Student: What is the target, and where is the site?

Tutor: It is the protein component of ribonuclease P, the enzyme that trims precursor tRNA, from a Bacteroidales bacterium. The site spans a helix, neighbouring strands and loops rich in basic residues.

Student: Here is the target sequence: MTTGFTGMTITRETFKKAERLSSRKTITKLFESGNTLFTRYFKVIWAESETDSPFPARIAFAVPKKRIRHAVIRNLLKRRIREAYRKNKYPFYKFLVSENIQIALMVIFRKDTIEEYSTLEKAVREMLGRISSEIREKRY

And the starting nanobody: QVQLVESGGGLVQPGGRLRLSCAASGFTLPPNLRQWYRQSPGTERELVAAINLNNGNADYGDSVKGRFTISRDNAKTTVYLEMNSLKPEDTATYYCSADVYIDEYWGRGTQVTVSS

Structure prediction before any mutation:
Amino acid sequence: MTTGFTGMTITRETFKKAERLSSRKTITKLFESGNTLFTRYFKVIWAESETDSPFPARIAFAVPKKRIRHAVIRNLLKRRIREAYRKNKYPFYKFLVSENIQIALMVIFRKDTIEEYSTLEKAVREMLGRISSEIREKRY
Amino acid sequence: QVQLVESGGGLVQPGGRLRLSCAASGFTLPPNLRQWYRQSPGTERELVAAINLNNGNADYGDSVKGRFTISRDNAKTTVYLEMNSLKPEDTATYYCSADVYIDEYWGRGTQVTVSS
Repeated sequence: MTTGFTGMTITRETFKKAERLSSRKTITKLFESGNTLFTRYFKVIWAESETDSPFPARIAFAVPKKRIRHAVIRNLLKRRIREAYRKNKYPFYKFLVSENIQIALMVIFRKDTIEEYSTLEKAVREMLGRISSEIREKRY
Repeated sequence: QVQLVESGGGLVQPGGRLRLSCAASGFTLPPNLRQWYRQSPGTERELVAAINLNNGNADYGDSVKGRFTISRDNAKTTVYLEMNSLKPEDTATYYCSADVYIDEYWGRGTQVTVSS
């Protein structure tokens, strides 16, 4: 739907503000008590987190300095991971809506190498599938 | 000053058992996650096991599932790795780590060698 594209991308933003995890209180609680899972490329911390947002998920991306020393490389990786999420999030959102759940996610890159977009996109799809499976397991 | 100290490594026969320990001290904020990694020469460090210190949930690398168990003491300052049915492929330097938010802290490692 072409109008959905315009409504989903407010001006030049590639990732809507309402989809960002930025609340310090929520982030702190997430690290203190959230569910942790590991994939090859990501350490993921997630928890149920109700908000007034129209989106079923709020997400933050981190590339630790100890893993990637140069800031320009960290920003490149964050951009690639965010773009991969943006392109692949819709089936994940449909799942969350079908489960009537809102979540907060912290996605932390866990390699110390520069990764190509195609590798990161495959990794993001895998990550979202793993999170979905864990949500089902914990609810049942 | 943050310190993570591994112990319990050594030489063991295939099929044998070892228990690694990692004592943590000097943290001003409590870690949320404790982990074991291993590395053989010429390879990348790989996750072996992780435990969430708040809820006790554990996760394992595919190659060690069913053979290794991560656990913690009641005070949550020491974590353990029980290694059973050891194989030559488990030979590596084993490192423990702790997370405080996105910050990672590492021990110096302990050598595990599985050889007949």

Tutor: Numbering is sequential along each chain, with no antibody scheme. All structures and binding outcomes here are computed, not measured.

Student: In the binder's CDR2, N52 hydrogen-bonds to the target's G34 backbone, while N55 grazes S33 and G34. Would N52Q+N55V bind better or worse?

Tutor: Better, the prediction says, so it becomes the parent sequence. Q52 keeps the bond and packs against target T36, and V55 rests on S33. Longer reach and a nonpolar contact may both help.

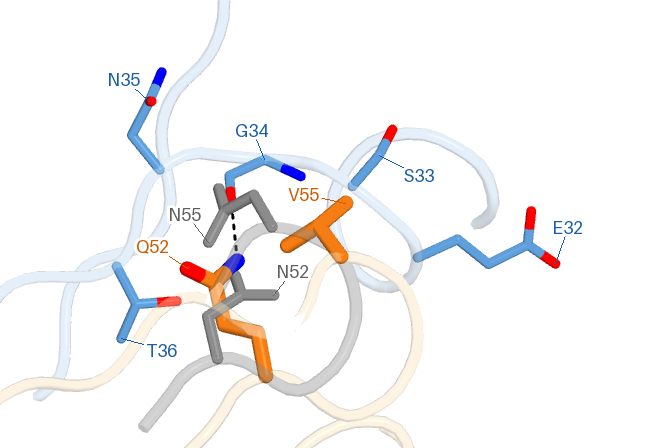
N52Q+N55V near target E32 to T36, with old side chains gray, new ones orange and target residues blue. Dashes in these pictures mark polar contacts in a single prediction; the text counts only contacts that most of the models share.

Student: Binder N32, in CDR1, packs against target F31, and N54 bonds to the target's E32 backbone. Would N32F+N54A lose grip?

Tutor: Yes, its predicted grip loosens. F32 touches target F31 and E32, but A54 loses the hydrogen bond. Either that loss or the ring's bulk could be responsible.

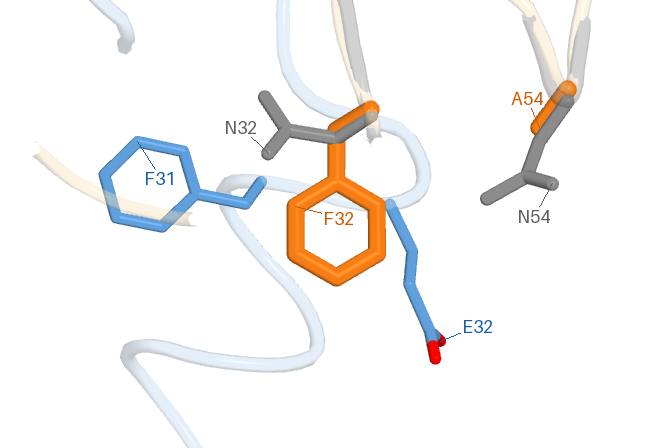
N32F+N54A beside target F31 and E32.

Student: Would N32V+E104W beat the parent sequence? Besides N32, it replaces a CDR3 glutamate that pairs with target K43 and R67 and bonds to K66 through its backbone.

Tutor: Probably not; it is predicted to fall far short, with no reliable pose. Tryptophan cannot form those salt bridges, a plausible cost, though N32V may contribute.

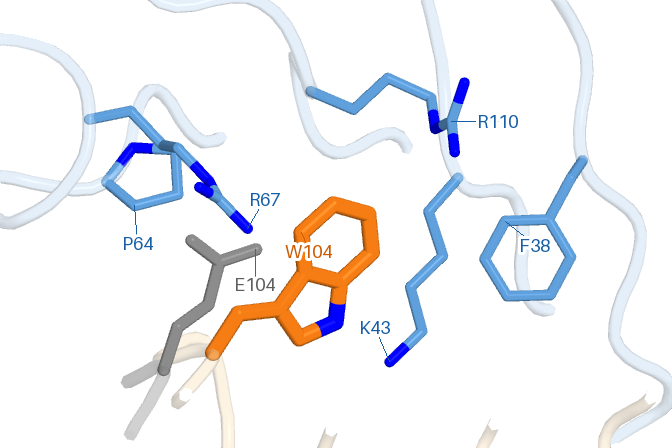
E104W among target F38, K43, P64, R67 and R110.

Student: Is N54G+Y101F+I102V predicted to bind more strongly? N54 has its backbone bond; in CDR3, Y101 touches target F31, and I102 touches A62 and I108.

Tutor: No, it appears comparable, so the parent sequence stays. G54 loses the bond, F101 packs against target T28 and F31, and V102 keeps isoleucine's partners. Conservative swaps seem to preserve the nonpolar packing.

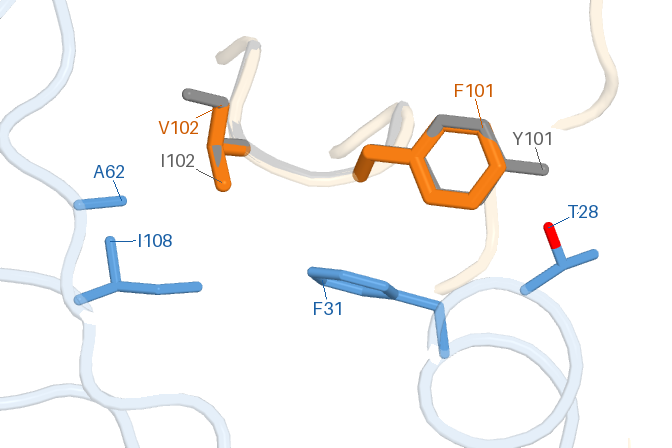
I102V and Y101F with target T28, F31, A62 and I108.

Student: Is L33F+N57R+I102V a weaker or stronger partner? Binder L33 lies against target K43, N57 has no steady contact, and I102 is as before.

Tutor: Stronger, by prediction, and it becomes the parent sequence. F33 spreads across target F31, T36, K43 and I45, R57 bonds to the G34 backbone, and V102 keeps its contacts. The ring probably fills this patch better, though no edit is tested alone.

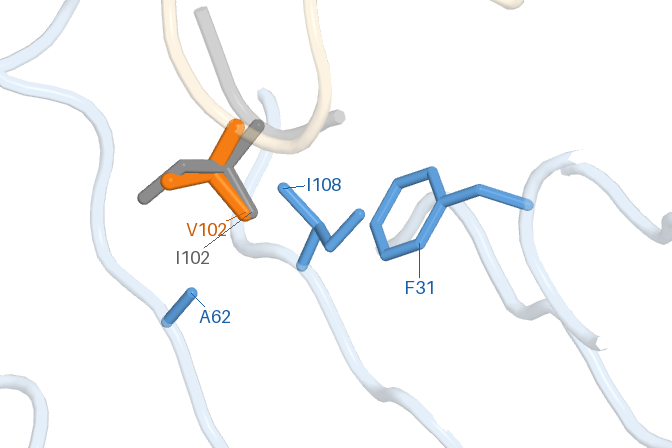
I102V beside target F31, A62 and I108.

Student: Is N32G+V55L+R57K a downgrade? These binder residues currently meet target F31, S33 and the G34 backbone, respectively.

Tutor: Yes, a large predicted downgrade, with no dependable pose to explain it. Glycine may loosen CDR1, and even mild swaps could upset the fit of CDR2.

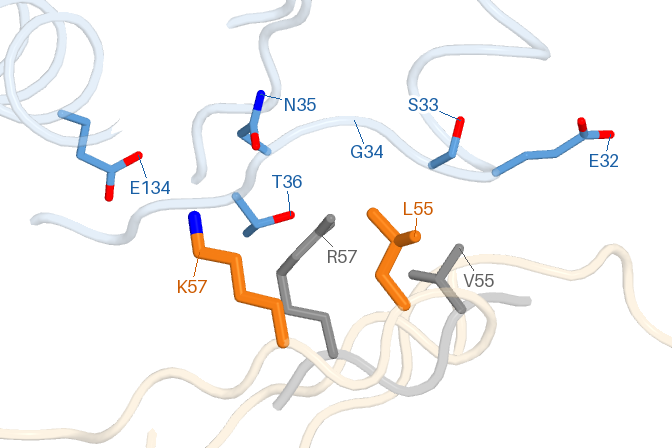
R57K and V55L with target E32 to T36 and E134.

Student: Binder D99 forms a salt bridge with target K43, and N32 still touches F31. Would N32I+D99E bind better or worse?

Tutor: Far worse in the prediction, which finds no convincing pose. Glutamate keeps the charge, so its extra length or the branched isoleucine may be the trouble.

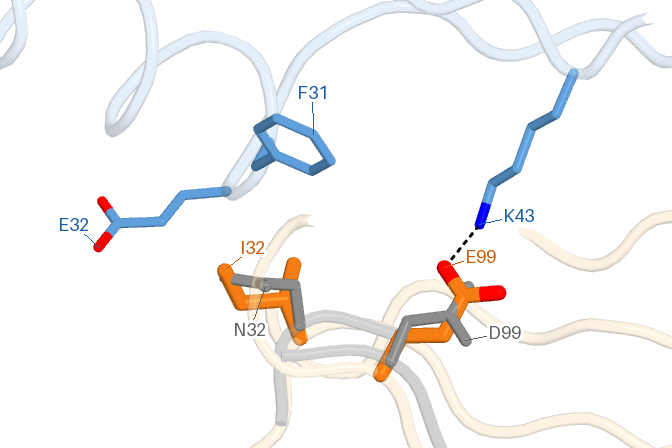
N32I+D99E near target F31, E32 and K43.

Student: Would F33K+V55G lose grip? It replaces the binder's ring on the F31 patch and its valine on target S33.

Tutor: Yes, the modelled grip loosens greatly, and the pose is uncertain. Lysine would bring positive charge near target K43 and glycine removes packing, both plausible penalties.

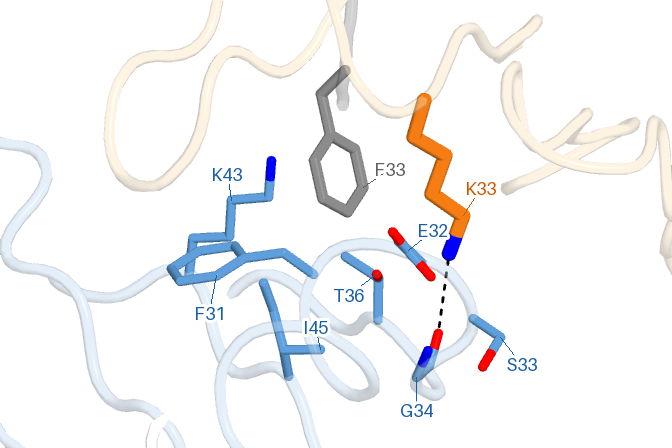
F33K with target F31 to G34, T36, K43 and I45.

Student: Would R57G+D99L+Y101H beat the parent sequence? R57 bonds to target G34, D99 pairs with K43, and Y101 packs against I27, T28 and F31, also bonding to T28.

Tutor: Probably not; it is expected to fall far short, and no pose is trustworthy. Removing the side chains behind a hydrogen bond and a salt bridge may be too much.

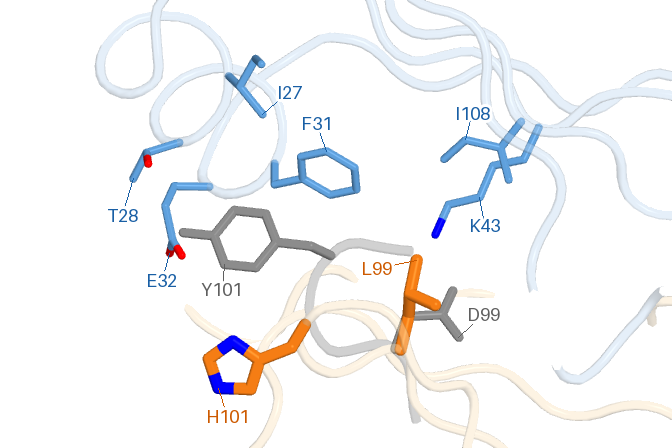
Y101H and D99L laid onto the earlier design's pose, near target I27, T28, F31, E32, K43 and I108.

Student: Binder D59, in CDR2, lies against target F38, and F33 covers its patch. Is F33L+D59L predicted to bind more strongly?

Tutor: No, it appears comparable, and the parent sequence stands. L33 loses target F31 and I45, while L59 packs against T36 as well as F38. The gain may offset the loss.

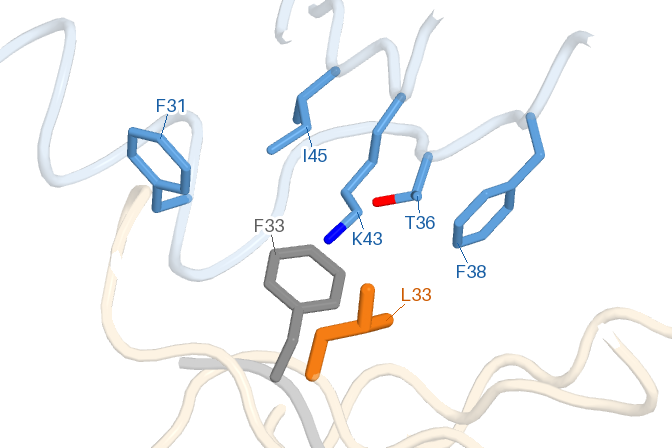
F33L with target F31, T36, F38, K43 and I45.

Student: Is L29E+D59M a weaker or stronger partner? Binder L29, in CDR1, has no steady contact, and D59 touches target F38.

Tutor: Stronger, the model suggests, making it the parent sequence. M59 packs against target T36 and F38, and a nonpolar chain plausibly suits that surface better than a carboxylate. E29 has no steady partner, so contacts cannot explain any share it has.

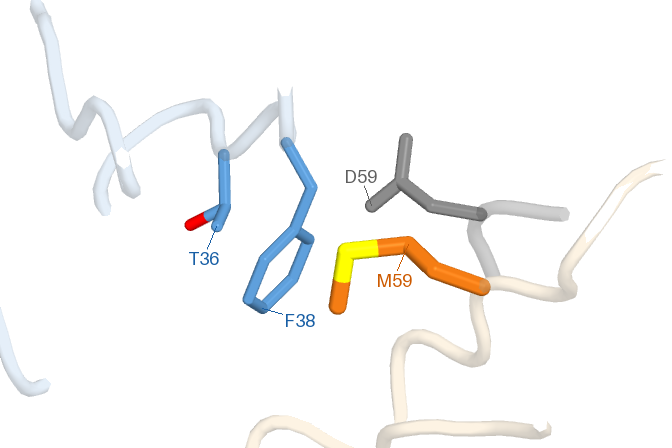
D59M beside target T36 and F38.

Student: Is E29I+V55P a downgrade, given that E29 has no steady partner and V55 rests on target S33?

Tutor: Yes, a large one by prediction. I29 finds no partner either, P55 only brushes target E32, and the binder's Q52 and N54 lose packing. Proline may distort CDR2.

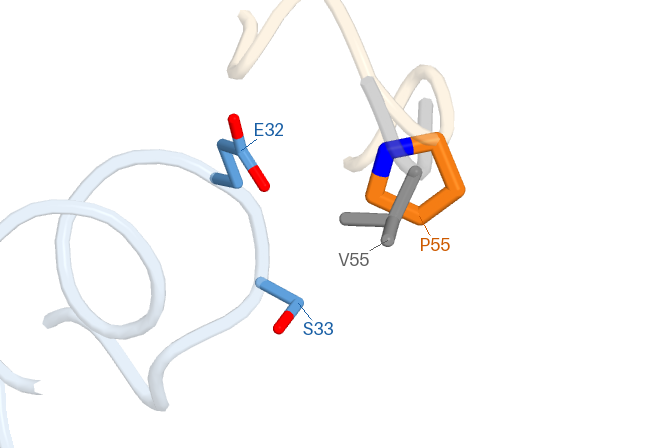
V55P near target E32 and S33.

Student: Would F33E+D103Y bind better or worse? Binder F33 spans target F31, T36, K43 and I45; D103, in CDR3, has no lasting contact.

Tutor: Far worse, as modelled. E33 forms a salt bridge with target K43 but gives up the ring's packing, and binder Q52 loses its bond to F31. Y103 adds no steady contact. The charge pair apparently cannot replace nonpolar coverage.

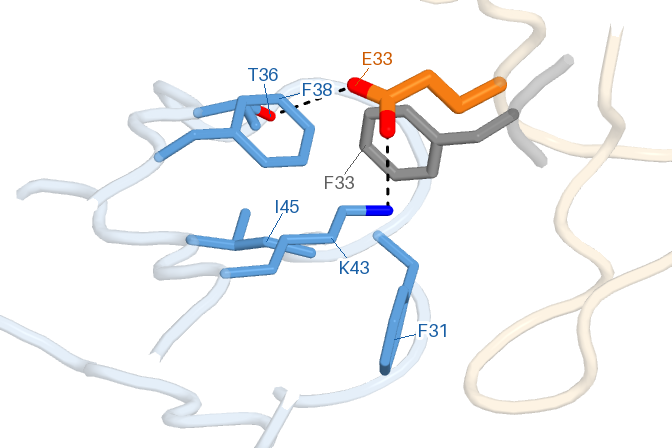
F33E among target F31, T36, F38, K43 and I45.

Student: Would F33L+Q52N lose grip? It replaces that ring and the glutamine that bonds to the target's F31 and G34 backbone and touches S33.

Tutor: Yes, its predicted grip loosens. L33 only skims target T36 and F38, and N52 bonds to the E32 backbone instead. Both smaller side chains seem to lack reach.

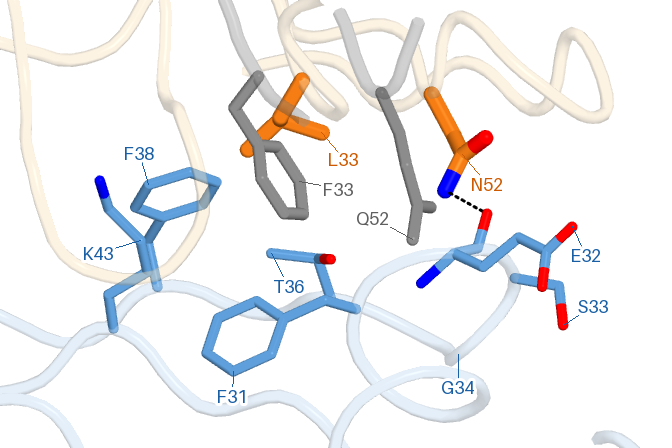
Q52N+F33L with target F31 to G34, T36, F38 and K43.

Student: Would N32E+V100T beat the parent sequence? N32 touches target F31, and V100, in CDR3, has no steady contact.

Tutor: Probably not; the prediction puts it far behind, without a credible pose. The new acid might be repelled by target E32, or V100 might support its loop; contacts cannot tell us.

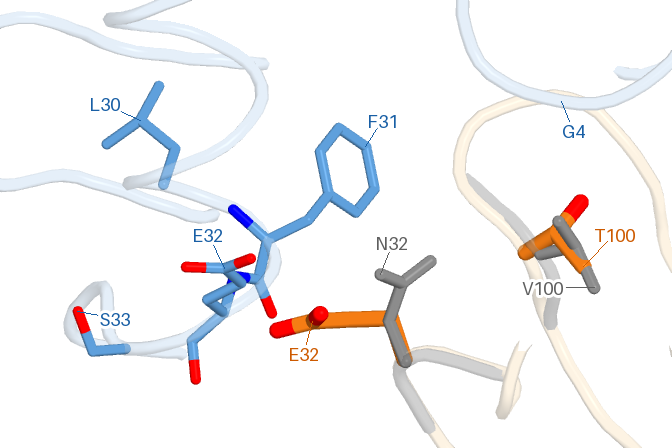
N32E+V100T laid onto the earlier design's pose, near target G4 and L30 to S33.

Student: Binder N32 and Y101 both pack against target F31. Is N32D+Y101R predicted to bind more strongly?

Tutor: No, it appears weaker. Yet both new residues still touch target F31, and R101 also bonds to T28. Contacts do not explain the drop, though charges beside an aromatic ring may be costly to strip of water.

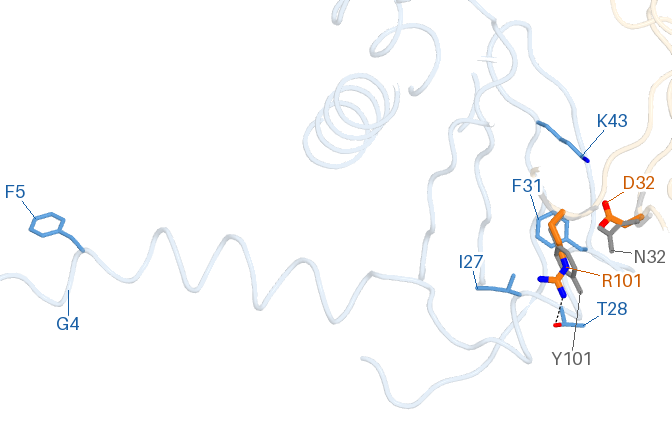
Y101R+N32D with target G4, F5, I27, T28, F31 and K43.

Student: Is N32Y+F33D+A50E a weaker or stronger partner? N32 touches target F31, F33 covers its patch, and A50, in CDR2, lies against F38.

Tutor: Much weaker, by prediction. Y32 touches target F31 and E32. D33 and E50 both pair with K43, and E50 also bonds to T36 and touches F38. But the ring's packing is gone and binder R57 nears target K138, a like charge. Crowding acids onto this largely nonpolar patch probably costs more than it returns.

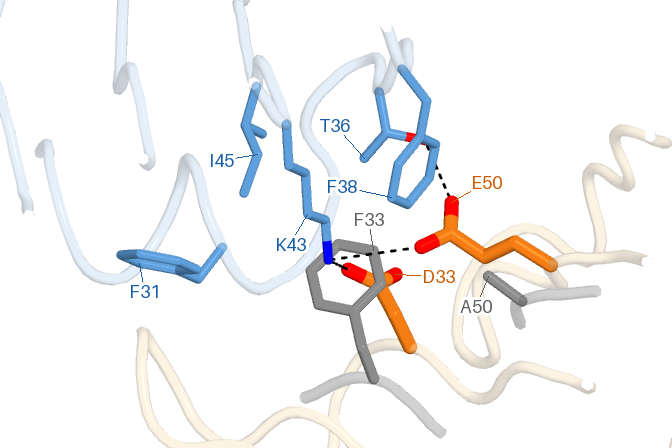
F33D and A50E among target F31, T36, F38, K43 and I45.

Student: Which design is best overall?

Tutor: The one carrying L29E+L33F+N52Q+N55V+N57R+D59M+I102V. It is predicted to bind far better than the start, with a confidently modelled interface.

Its sequence is: QVQLVESGGGLVQPGGRLRLSCAASGFTEPPNFRQWYRQSPGTERELVAAIQLNVGRAMYGDSVKGRFTISRDNAKTTVYLEMNSLKPEDTATYYCSADVYVDEYWGRGTQVTVSS

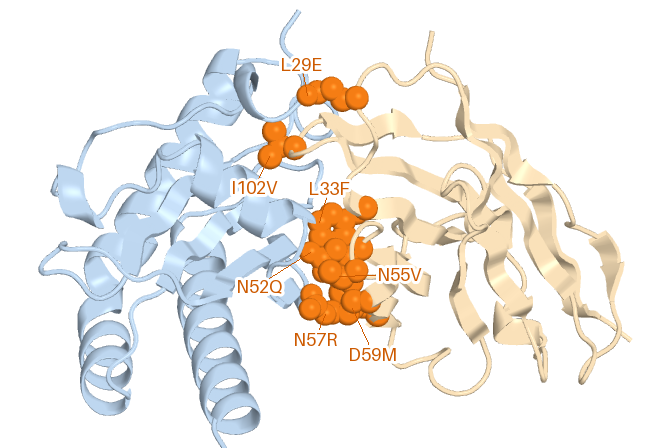
The final complex, target pale blue and binder pale orange, with side chains that differ from the start as orange spheres.

Student: What does this target want from a binder?

Tutor: The predictions favor nonpolar coverage of its centre: phenylalanine at binder position 33 over target F31, T36, K43 and I45, methionine at 59 on T36 and F38, an aromatic at 101 on F31, and valine or isoleucine at 102 on A62 and I108. In CDR2, they favor Q52 and R57 bonding to exposed target backbone, with V55 on S33. The binder's acids D99, E104 and E44 stay paired with target K43, R67 and K111.

They argue against charge at binder position 33, proline or glycine at 55, and disturbing D99 or E104. Keeping N32 also looks prudent, since every variant replacing it is predicted to bind worse. Because edits always come in groups, each of these preferences remains an inference.